# Mutating an antibody Fv against a MarR family regulator

The target is a MarR family winged helix-turn-helix transcriptional regulator from Actinomycetes.

Target sequence (residues named without a prefix): MTEYRALTLLSQESSKELRIAVLAQRVGLTSTSTTRLVSRLESKGHARRDVCQDDGRGVYAVIDEPGETLLREIREPFEARVQDLLSNPVKHFPHLDADLVASALTEVSALITP

Starting Fv (heavy chain H: and light chain L:, each numbered sequentially): VH: EVQLVQSGAEVKKPGASVKVSCKASGYTFIRKEMYWVRQAPGQGLEWIGEIFPANGVTNFNEKFKSRATLTVDTSTSTAYLELSSLRSEDTAVYYCARDYSMDYWGQGTLVTVSS VL: DIQMTQSPSSLSASVGDRVTITCKASQNIDDYVAWFQQKPGKAPKGLIYSADTLQSGVPSRFSGSGSGTDFTLTISSLQPEDFATYYCQQDYGDELTFGQGTKVEIK

Structure prediction before any mutation:
Amino acid sequence: MTEYRALTLLSQESSKELRIAVLAQRVGLTSTSTTRLVSRLESKGHARRDVCQDDGRGVYAVIDEPGETLLREIREPFEARVQDLLSNPVKHFPHLDADLVASALTEVSALITP
Amino acid sequence: EVQLVQSGAEVKKPGASVKVSCKASGYTFIRKEMYWVRQAPGQGLEWIGEIFPANGVTNFNEKFKSRATLTVDTSTSTAYLELSSLRSEDTAVYYCARDYSMDYWGQGTLVTVSS
Amino acid sequence: DIQMTQSPSSLSASVGDRVTITCKASQNIDDYVAWFQQKPGKAPKGLIYSADTLQSGVPSRFSGSGSGTDFTLTISSLQPEDFATYYCQQDYGDELTFGQGTKVEIK
């Protein structure tokens, strides 16, 4: 989940990158935990760290094409599951009012969709 | 053929410092963290800290933070652990290991602290 | 700190047995668990990372499973060369911690 959130934030940037400190702030982690998160993504080939030795200060997390591919692969099943829940809420929540469940799922879907 | 080759065994007196080296080969040194782990005789594994060679940023086990220093020399692809104010409890084999997965380990460096 | 509690502390098994070692985290750590094998006098060797991903060159009789707080290392058919001490380790928190180890002895 945290790795998916980090890749999503990076993918949404026009530059496909964020400073580690900015990423940490946005994912709600310490800089140490974020650095380790990005190190894991880099070892998996989904992102990389870009370090400017001349600058000496900034480390950027940069999403790579395998990371973009992973996001597409996760997004499609998630969207399909949300659509299934919305199309038949009584099946998935048999003790609840179907209109209420559909309304609640629509609100949840709007919150997690850009 | 990734290799991590550590410096030889050390014998130190209490209060001294020790500096252990870990020379890396077979991969791009600045792209992966180097981890330091120790093992006292008959005991389990204890993480000391890690360093990212590209920028020298470190993270430490709080237990060692005041006495441990991690550095790198990127021109020789070598990582260093320095531990100061040594005590007999610091007698251990000290290992380097690369990457968060710790996929490759050095052979270990025995540090003995005795009067 | 996140505590990693291994069980059992030691076990004896015969060649061909299925061996299971468990590790419990003091909090949810997702799948941020690694497993290591260490033979006497040798450096540890990585077996599993990310809870279930085999390191390169590790025999397929080793497998890992679990997420959250409960993790398992399994050796499907114990071999004589599997006599060793096994450690779990988490890298979810700011500080890395290891389990206390499980010694596997061949009967």

All structures and outcomes here are computed predictions, and none has been checked by experiment.

## What does L:Gly93Tyr/L:Asp94Ala/L:Leu96Trp do to the starting design?

It is predicted to impair binding, so the starting design remains the parent, the best design so far. L:Asp94 hydrogen-bonds to target Thr30 and Ser33 and rests against Thr32, whereas alanine keeps only the backbone bond to Arg36. The new tyrosine reaches Ser33 and Leu37, and tryptophan takes over leucine's contact with Arg36. The added bulk may be poor compensation for the lost polar contacts.

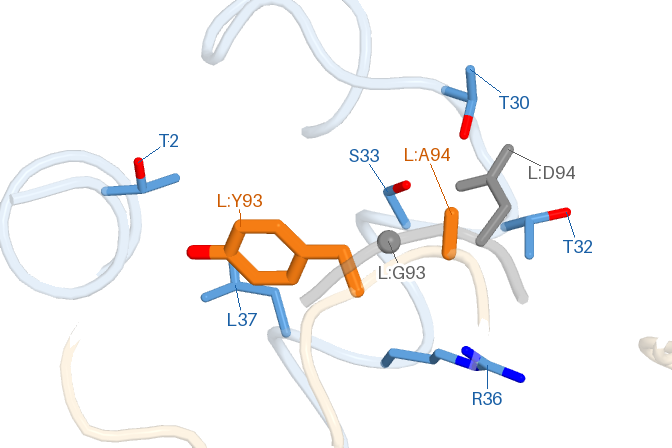
L:Asp94Ala and L:Gly93Tyr near Thr30, Ser33, Arg36 and Leu37, with old side chains gray, new ones orange and target residues blue. Here and below, any dashes link polar atoms that lie close in one sampled model; the description keeps to bonds found in a majority of the models.

## How does H:Ala54Val/L:Glu95Val fare?

This pair is expected to hurt. H:Val54 touches Val51 as alanine does, and L:Val95 loses the glutamate's marginal contact with Arg36. Nearby, H:Phe52 shifts from Arg49 to Thr35. Removing an acid near an arginine could matter, but these small changes offer no clear explanation.

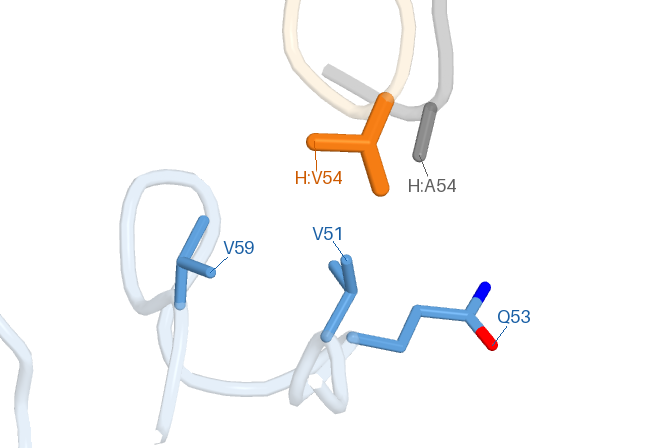
H:Ala54Val beside target Val51, Gln53 and Val59.

## What happens with H:Lys32Arg/H:Glu33Asp/H:Glu50Tyr?

Binding is predicted to be greatly impaired, and the variant cannot be placed reliably on the target. In the parent, H:Lys32 only grazes Ser43, but H:Glu33 bonds to Ser39 and pairs with Arg49, and H:Glu50 pairs with Arg36. Shortening one acid and removing the other plausibly disrupts these salt bridges.

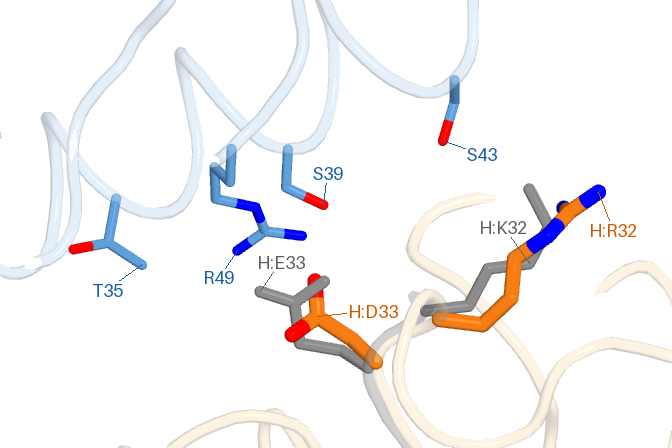
H:Glu33Asp and H:Lys32Arg laid onto the parent's pose, with target Ser39, Ser43 and Arg49.

## Does H:Glu33Met/L:Ile29Val change anything?

Predicted binding stays about level, and the parent is kept. Methionine exchanges the glutamate's links to Ser39 and Arg49 for packing against Thr32 and Thr35, while H:Glu50 gains a hydrogen bond to Thr32. These gains may offset the losses, which include some of L:Asp94's bonds. Neither L:Ile29 nor its replacement has a lasting contact with the target.

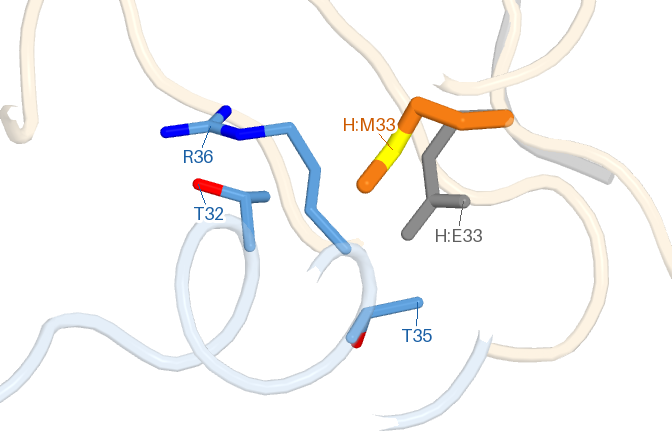
H:Glu33Met near target Thr32, Thr35 and Arg36, with the parent laid onto the new pose.

## What comes of H:Ala54Val/H:Asn59Tyr/L:Asp94Tyr?

These mutations are expected to hurt badly, and no dependable arrangement of the complex emerges. In the parent, H:Ala54 touches Val51, while H:Asn59 and L:Asp94 both lie against Thr32. Two tyrosines might crowd that spot and displace the aspartate's bonds to Thr30 and Ser33.

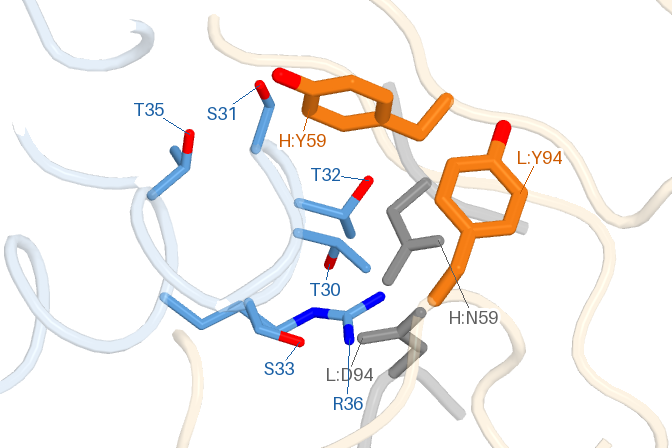
L:Asp94Tyr and H:Asn59Tyr around target Thr30, Thr32 and Ser33.

## How does H:Tyr35Leu/L:Gly93Ser/L:Asp94Ser compare with the parent?

It is expected neither to help nor to hurt, and is not carried forward. Both serines preserve the backbone bonds to Arg36, although the aspartate's bonds to Thr30 and Ser33 disappear, as does H:Tyr35's faint contact with Arg36. New hydrogen bonds, from H:Asp99 to Ser39 and from L:Tyr32 to the Ser33 backbone, may make up the difference.

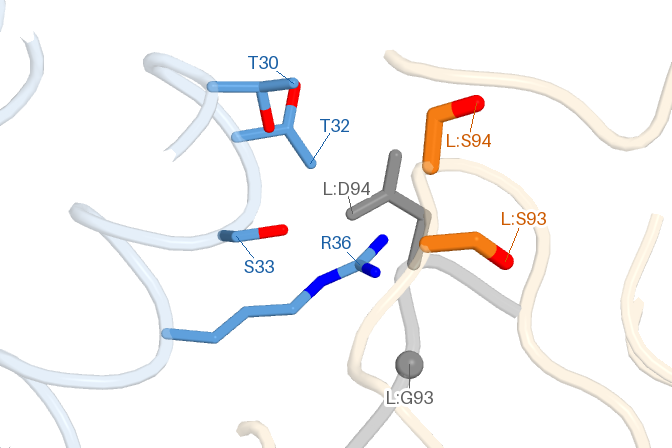
L:Asp94Ser and L:Gly93Ser with target Thr30, Ser33 and Arg36.

## What is the effect of H:Tyr100Glu/L:Tyr32His?

Little change in binding is predicted, so the parent stands. H:Tyr100 lies against Arg40 and Ser43, while glutamate lies along Arg36 and Arg40 and forms a salt bridge with the latter. Histidine, however, gives up most of L:Tyr32's contact with Arg40. The new charge pair may roughly balance the lost aromatic packing.

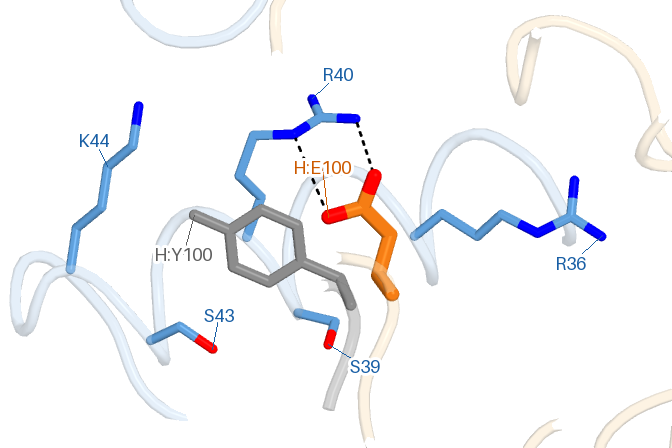
H:Tyr100Glu among target Arg36, Arg40 and Ser43.

## Where does H:Glu33Asp/H:Ala54Gln/L:Ser50Glu lead?

This round is predicted to be about neutral, and its mutations are dropped. The shorter H:Asp33 still pairs with Arg49 but loses Ser39, and H:Gln54 only skims Val51, where alanine packs. L:Glu50 turns a glancing contact with Lys44 into a salt bridge, yet also approaches target Glu3, so attraction and repulsion may cancel.

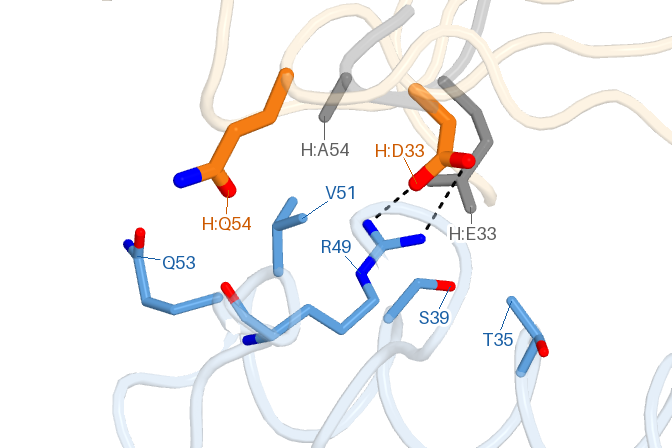
H:Glu33Asp and H:Ala54Gln near target Ser39, Arg49 and Val51.

## Does L:Tyr32Lys/L:Asp94Glu/L:Leu96Arg help or hurt?

It is expected to hurt. L:Glu94 reproduces the aspartate's contacts, but the other mutations replace neutral packing residues with positive ones, lysine beside Arg40 and arginine beside Arg36. L:Asp91 also loses its salt bridge to Arg40. Repulsion from this basic stretch of helix is the likely cause.

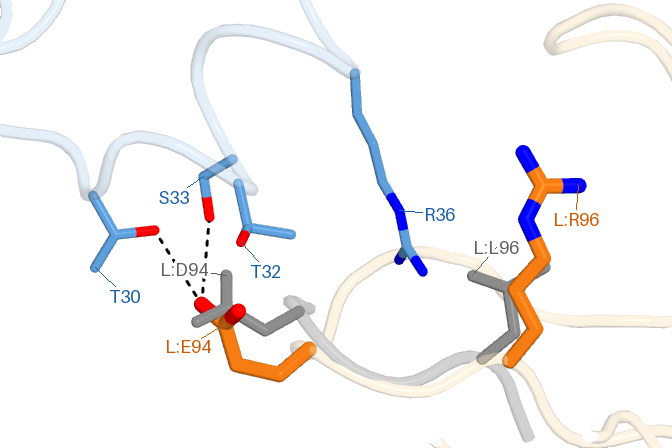
L:Asp94Glu and L:Leu96Arg beside target Thr30, Ser33 and Arg36.

## What about H:Glu33Gly/H:Tyr100Lys/L:Asp94Asn?

The combination is predicted to impair binding severely, and leaves the Fv's placement uncertain. Judging from the parent, glycine removes the side chain that holds Ser39 and Arg49, lysine puts a positive charge where tyrosine meets Arg40, and asparagine alters the partner of Thr30 and Ser33. Each makes the binder more positive, which probably suits this arginine-rich surface poorly.

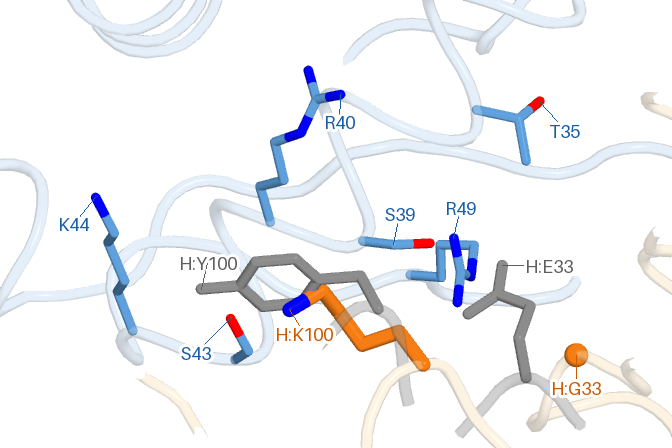
H:Tyr100Lys and H:Glu33Gly with target Ser39, Arg40, Ser43 and Arg49.

## How does H:Arg31Pro/H:Phe52Met/L:Tyr32Asn turn out?

Impaired binding is the prediction. H:Arg31 forms a salt bridge with Glu42 and bonds to the Arg49 backbone, whereas proline bonds to Arg49 only through its own backbone. H:Met52 keeps Arg49 and adds Thr35, and L:Asn32 replaces packing against Arg40 with a hydrogen bond. The lost salt bridge is a reasonable suspect, though it is not tested alone.

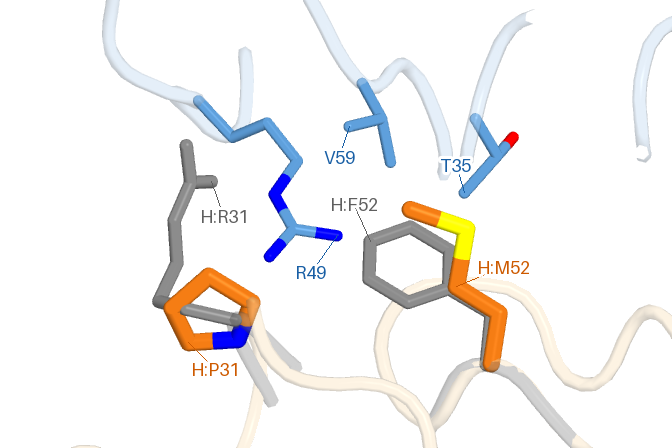
H:Phe52Met and H:Arg31Pro near target Thr35, Arg49 and Val59, with the parent laid onto the new pose.

## What does H:Phe52Leu/H:Val57Leu do?

It is predicted to improve binding, and this variant becomes the parent. H:Leu52 retains the contact with Arg49 and adds Thr35, while H:Leu57 reaches Ser31, which the shorter valine does not. H:Glu50 settles against Thr32 and L:Ser50 bonds to Arg40, although H:Glu33 loses its salt bridge to Arg49. Broader packing along the start of the helix may explain the gain, which cannot be assigned to either leucine alone.

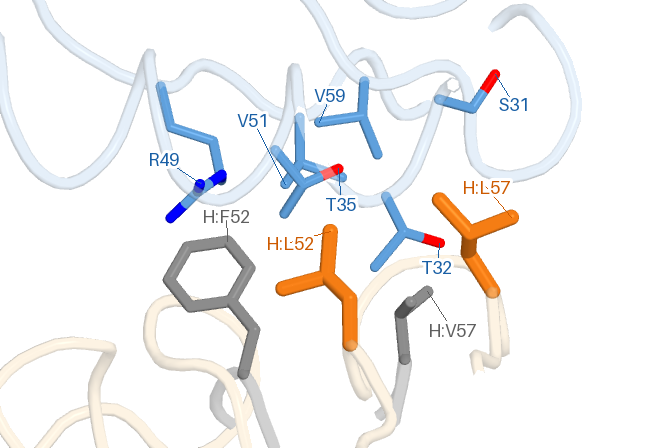
H:Phe52Leu and H:Val57Leu with target Ser31, Thr35 and Arg49.

## What follows from H:Asp99His/L:Gly93Asp/L:Leu96Ile?

No appreciable change is expected, and the parent is retained. H:His99, like the aspartate, merely brushes Ser39. L:Asp93 keeps the backbone bond to Arg36 without adding a salt bridge, and isoleucine meets that arginine as leucine does. Elsewhere, H:Tyr100 lets go of Ser43 while L:Asp91 gains a backbone bond to Arg36, perhaps an even trade.

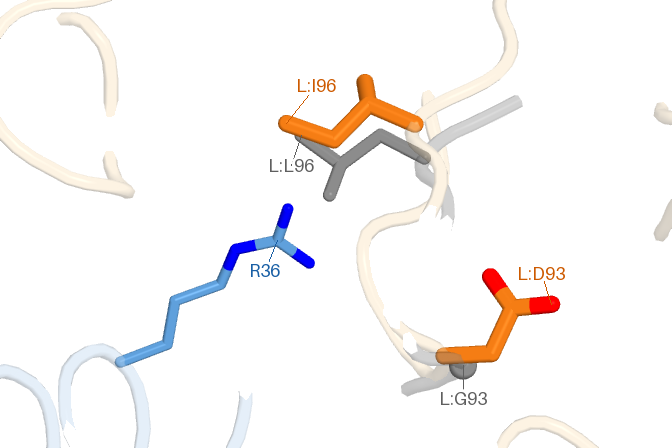
L:Gly93Asp and L:Leu96Ile beside target Arg36.

## How does the design respond to H:Leu57Pro/H:Asn59Pro/L:Ser50Val?

This set is expected to hurt a great deal. The prolines still touch Ser31 and Thr32, but their neighbors lose contacts: H:Glu50 with Thr32, H:Leu52 with Thr35 and H:Asn55 with Val59. Proline restricts the backbone and lacks an amide hydrogen, so the pair may distort CDR-H2. Valine also trades L:Ser50's hydrogen bond to Arg40 for simple packing.

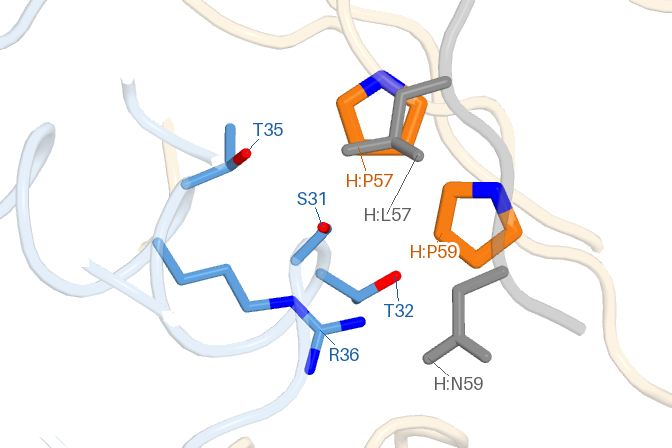
H:Leu57Pro and H:Asn59Pro near target Ser31, Thr32 and Thr35.

## What happens with H:Asp99Thr/H:Tyr100Phe/L:Leu96Ile?

Together they are expected to help, and all three join the parent. H:Phe100 keeps the ring against Ser39, Arg40 and Ser43, without the tyrosine's hydrogen bond to Ser43. H:Thr99 stays at the fringe of Ser39, and L:Ile96 stays against Arg36.

The new contacts lie elsewhere: backbone bonds from H:Asn55 to Arg57 and from L:Asp91 to Arg36, and packing of L:Asp94 against Thr32. Meanwhile H:Glu50 leaves Thr32 and L:Tyr32 loses a bond to Glu3. This suggests a subtle reseating of the Fv, since the mutated side chains' own contacts explain little.

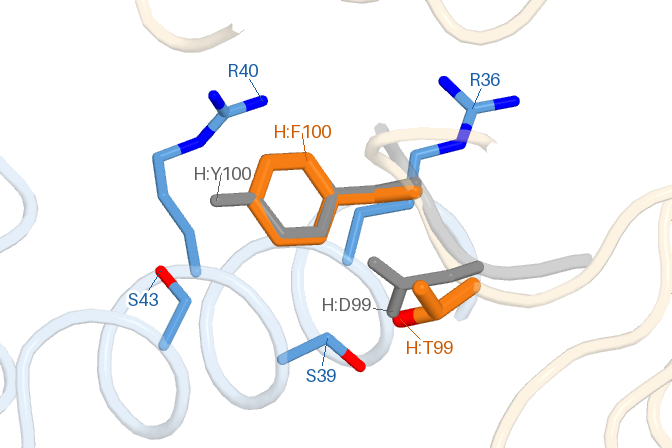
H:Tyr100Phe and H:Asp99Thr with target Ser39, Arg40 and Ser43.

## How does H:Phe100Trp/L:Ile96Leu fare?

It is predicted to impair binding sharply. Tryptophan covers the same residues as phenylalanine and adds a bond to the Ser39 backbone, while leucine still meets Arg36. However, H:Leu52 comes away from Thr35 and Arg49, and H:Asn55 from Arg57. Because earlier parents carry L:Leu96, the larger ring seems the likelier cause, perhaps by shifting the heavy chain.

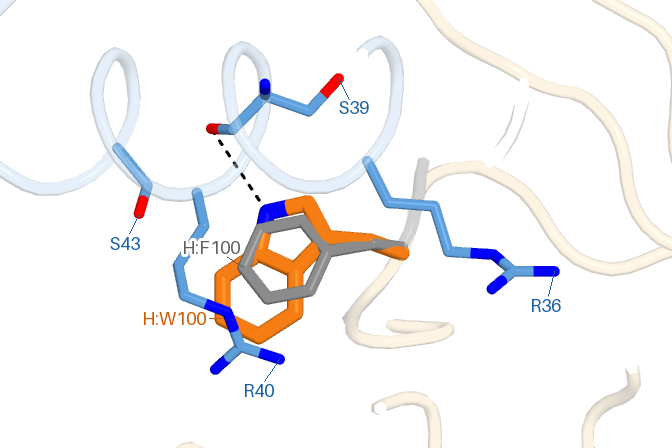
H:Phe100Trp beside target Arg36, Ser39, Arg40 and Ser43.

## What is the result of H:Arg31Thr/H:Glu33Met/H:Asn55Asp?

The mutations are expected to hurt considerably. Threonine loses the salt bridge to Glu42, methionine keeps Thr35 but loses the bond to Ser39, and aspartate gives up Arg57 and most of the contact with Val59. H:Glu33Met appears in a neutral round on an earlier parent, which hints that the other two mutations, or the combined losses, are responsible.

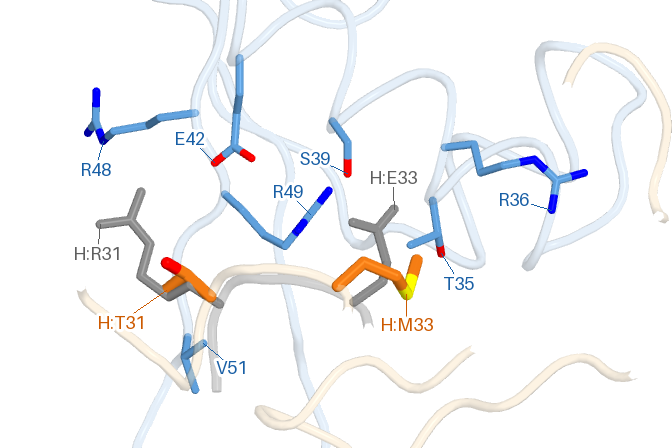
H:Arg31Thr and H:Glu33Met near target Thr35, Ser39, Glu42 and Arg49.

## Does H:Lys32Tyr/H:Ala54Phe/L:Asp91Glu help or hurt?

Binding is predicted to be heavily impaired. H:Phe54 extends from Val51 across Gly56 to Val59, but H:Leu52 loses Thr35 and Arg49, and H:Asn55 loses Val59. The longer L:Glu91 lies against Arg36 and forfeits the salt bridge to Arg40, while H:Tyr32 remains as peripheral as the lysine. The bulky phenylalanine may win its contacts at its neighbors' expense.

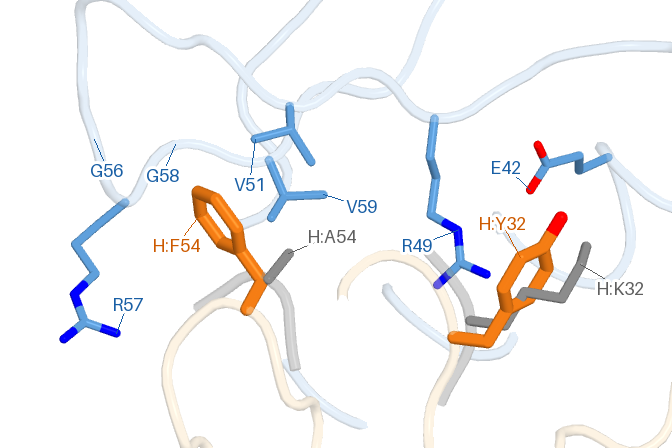
H:Ala54Phe and H:Lys32Tyr with target Arg49, Val51, Arg57 and Val59.

## Which design comes out best?

The best carries H:Phe52Leu/H:Val57Leu/H:Asp99Thr/H:Tyr100Phe/L:Leu96Ile. It is predicted to bind far better than the starting design, with moderate confidence in the modelled interface.

Final sequence: VH: EVQLVQSGAEVKKPGASVKVSCKASGYTFIRKEMYWVRQAPGQGLEWIGEILPANGLTNFNEKFKSRATLTVDTSTSTAYLELSSLRSEDTAVYYCARTFSMDYWGQGTLVTVSS VL: DIQMTQSPSSLSASVGDRVTITCKASQNIDDYVAWFQQKPGKAPKGLIYSADTLQSGVPSRFSGSGSGTDFTLTISSLQPEDFATYYCQQDYGDEITFGQGTKVEIK

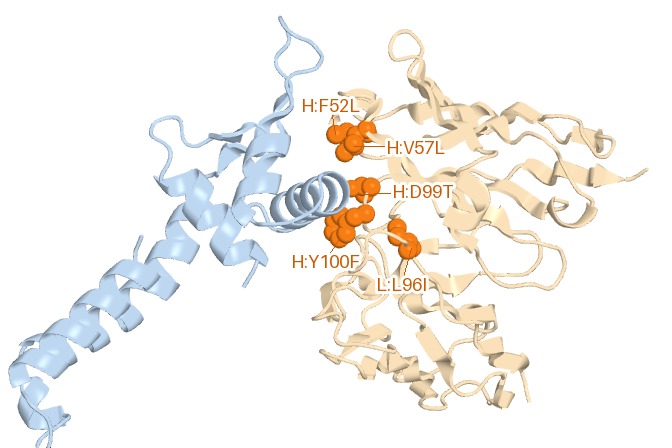
The whole final complex, with the target pale blue, the binder pale orange and side chains that differ from the start as orange spheres.

## What does this target want from a binder?

The predictions favor acids and neutral packing residues around the target's helical arginines. Arg36 pairs with H:Glu50, rests against L:Ile96 and bonds to the CDR-L3 backbone. Arg40 pairs with L:Asp91, bonds to L:Ser50 and meets the rings of L:Tyr32 and H:Phe100. A positive side chain suits H:Arg31, opposite Glu42. H:Glu33 and L:Asp94 supply hydrogen bonds to target hydroxyls, though both are replaced in some neutral rounds.

In CDR-H2, the models prefer moderate size: H:Leu52 against Thr35 and Arg49, H:Leu57 against Ser31, a small H:Ala54 beside Val51, and H:Asn55 next to Arg57 and Val59.

They disfavor positive charges near Arg36 and Arg40, loss of the Glu42 salt bridge, prolines in CDR-H2, tyrosines around Thr32, and larger replacements for H:Ala54 or H:Phe100, even when these add local contacts. Since every round combines mutations, these preferences for individual positions remain inferences.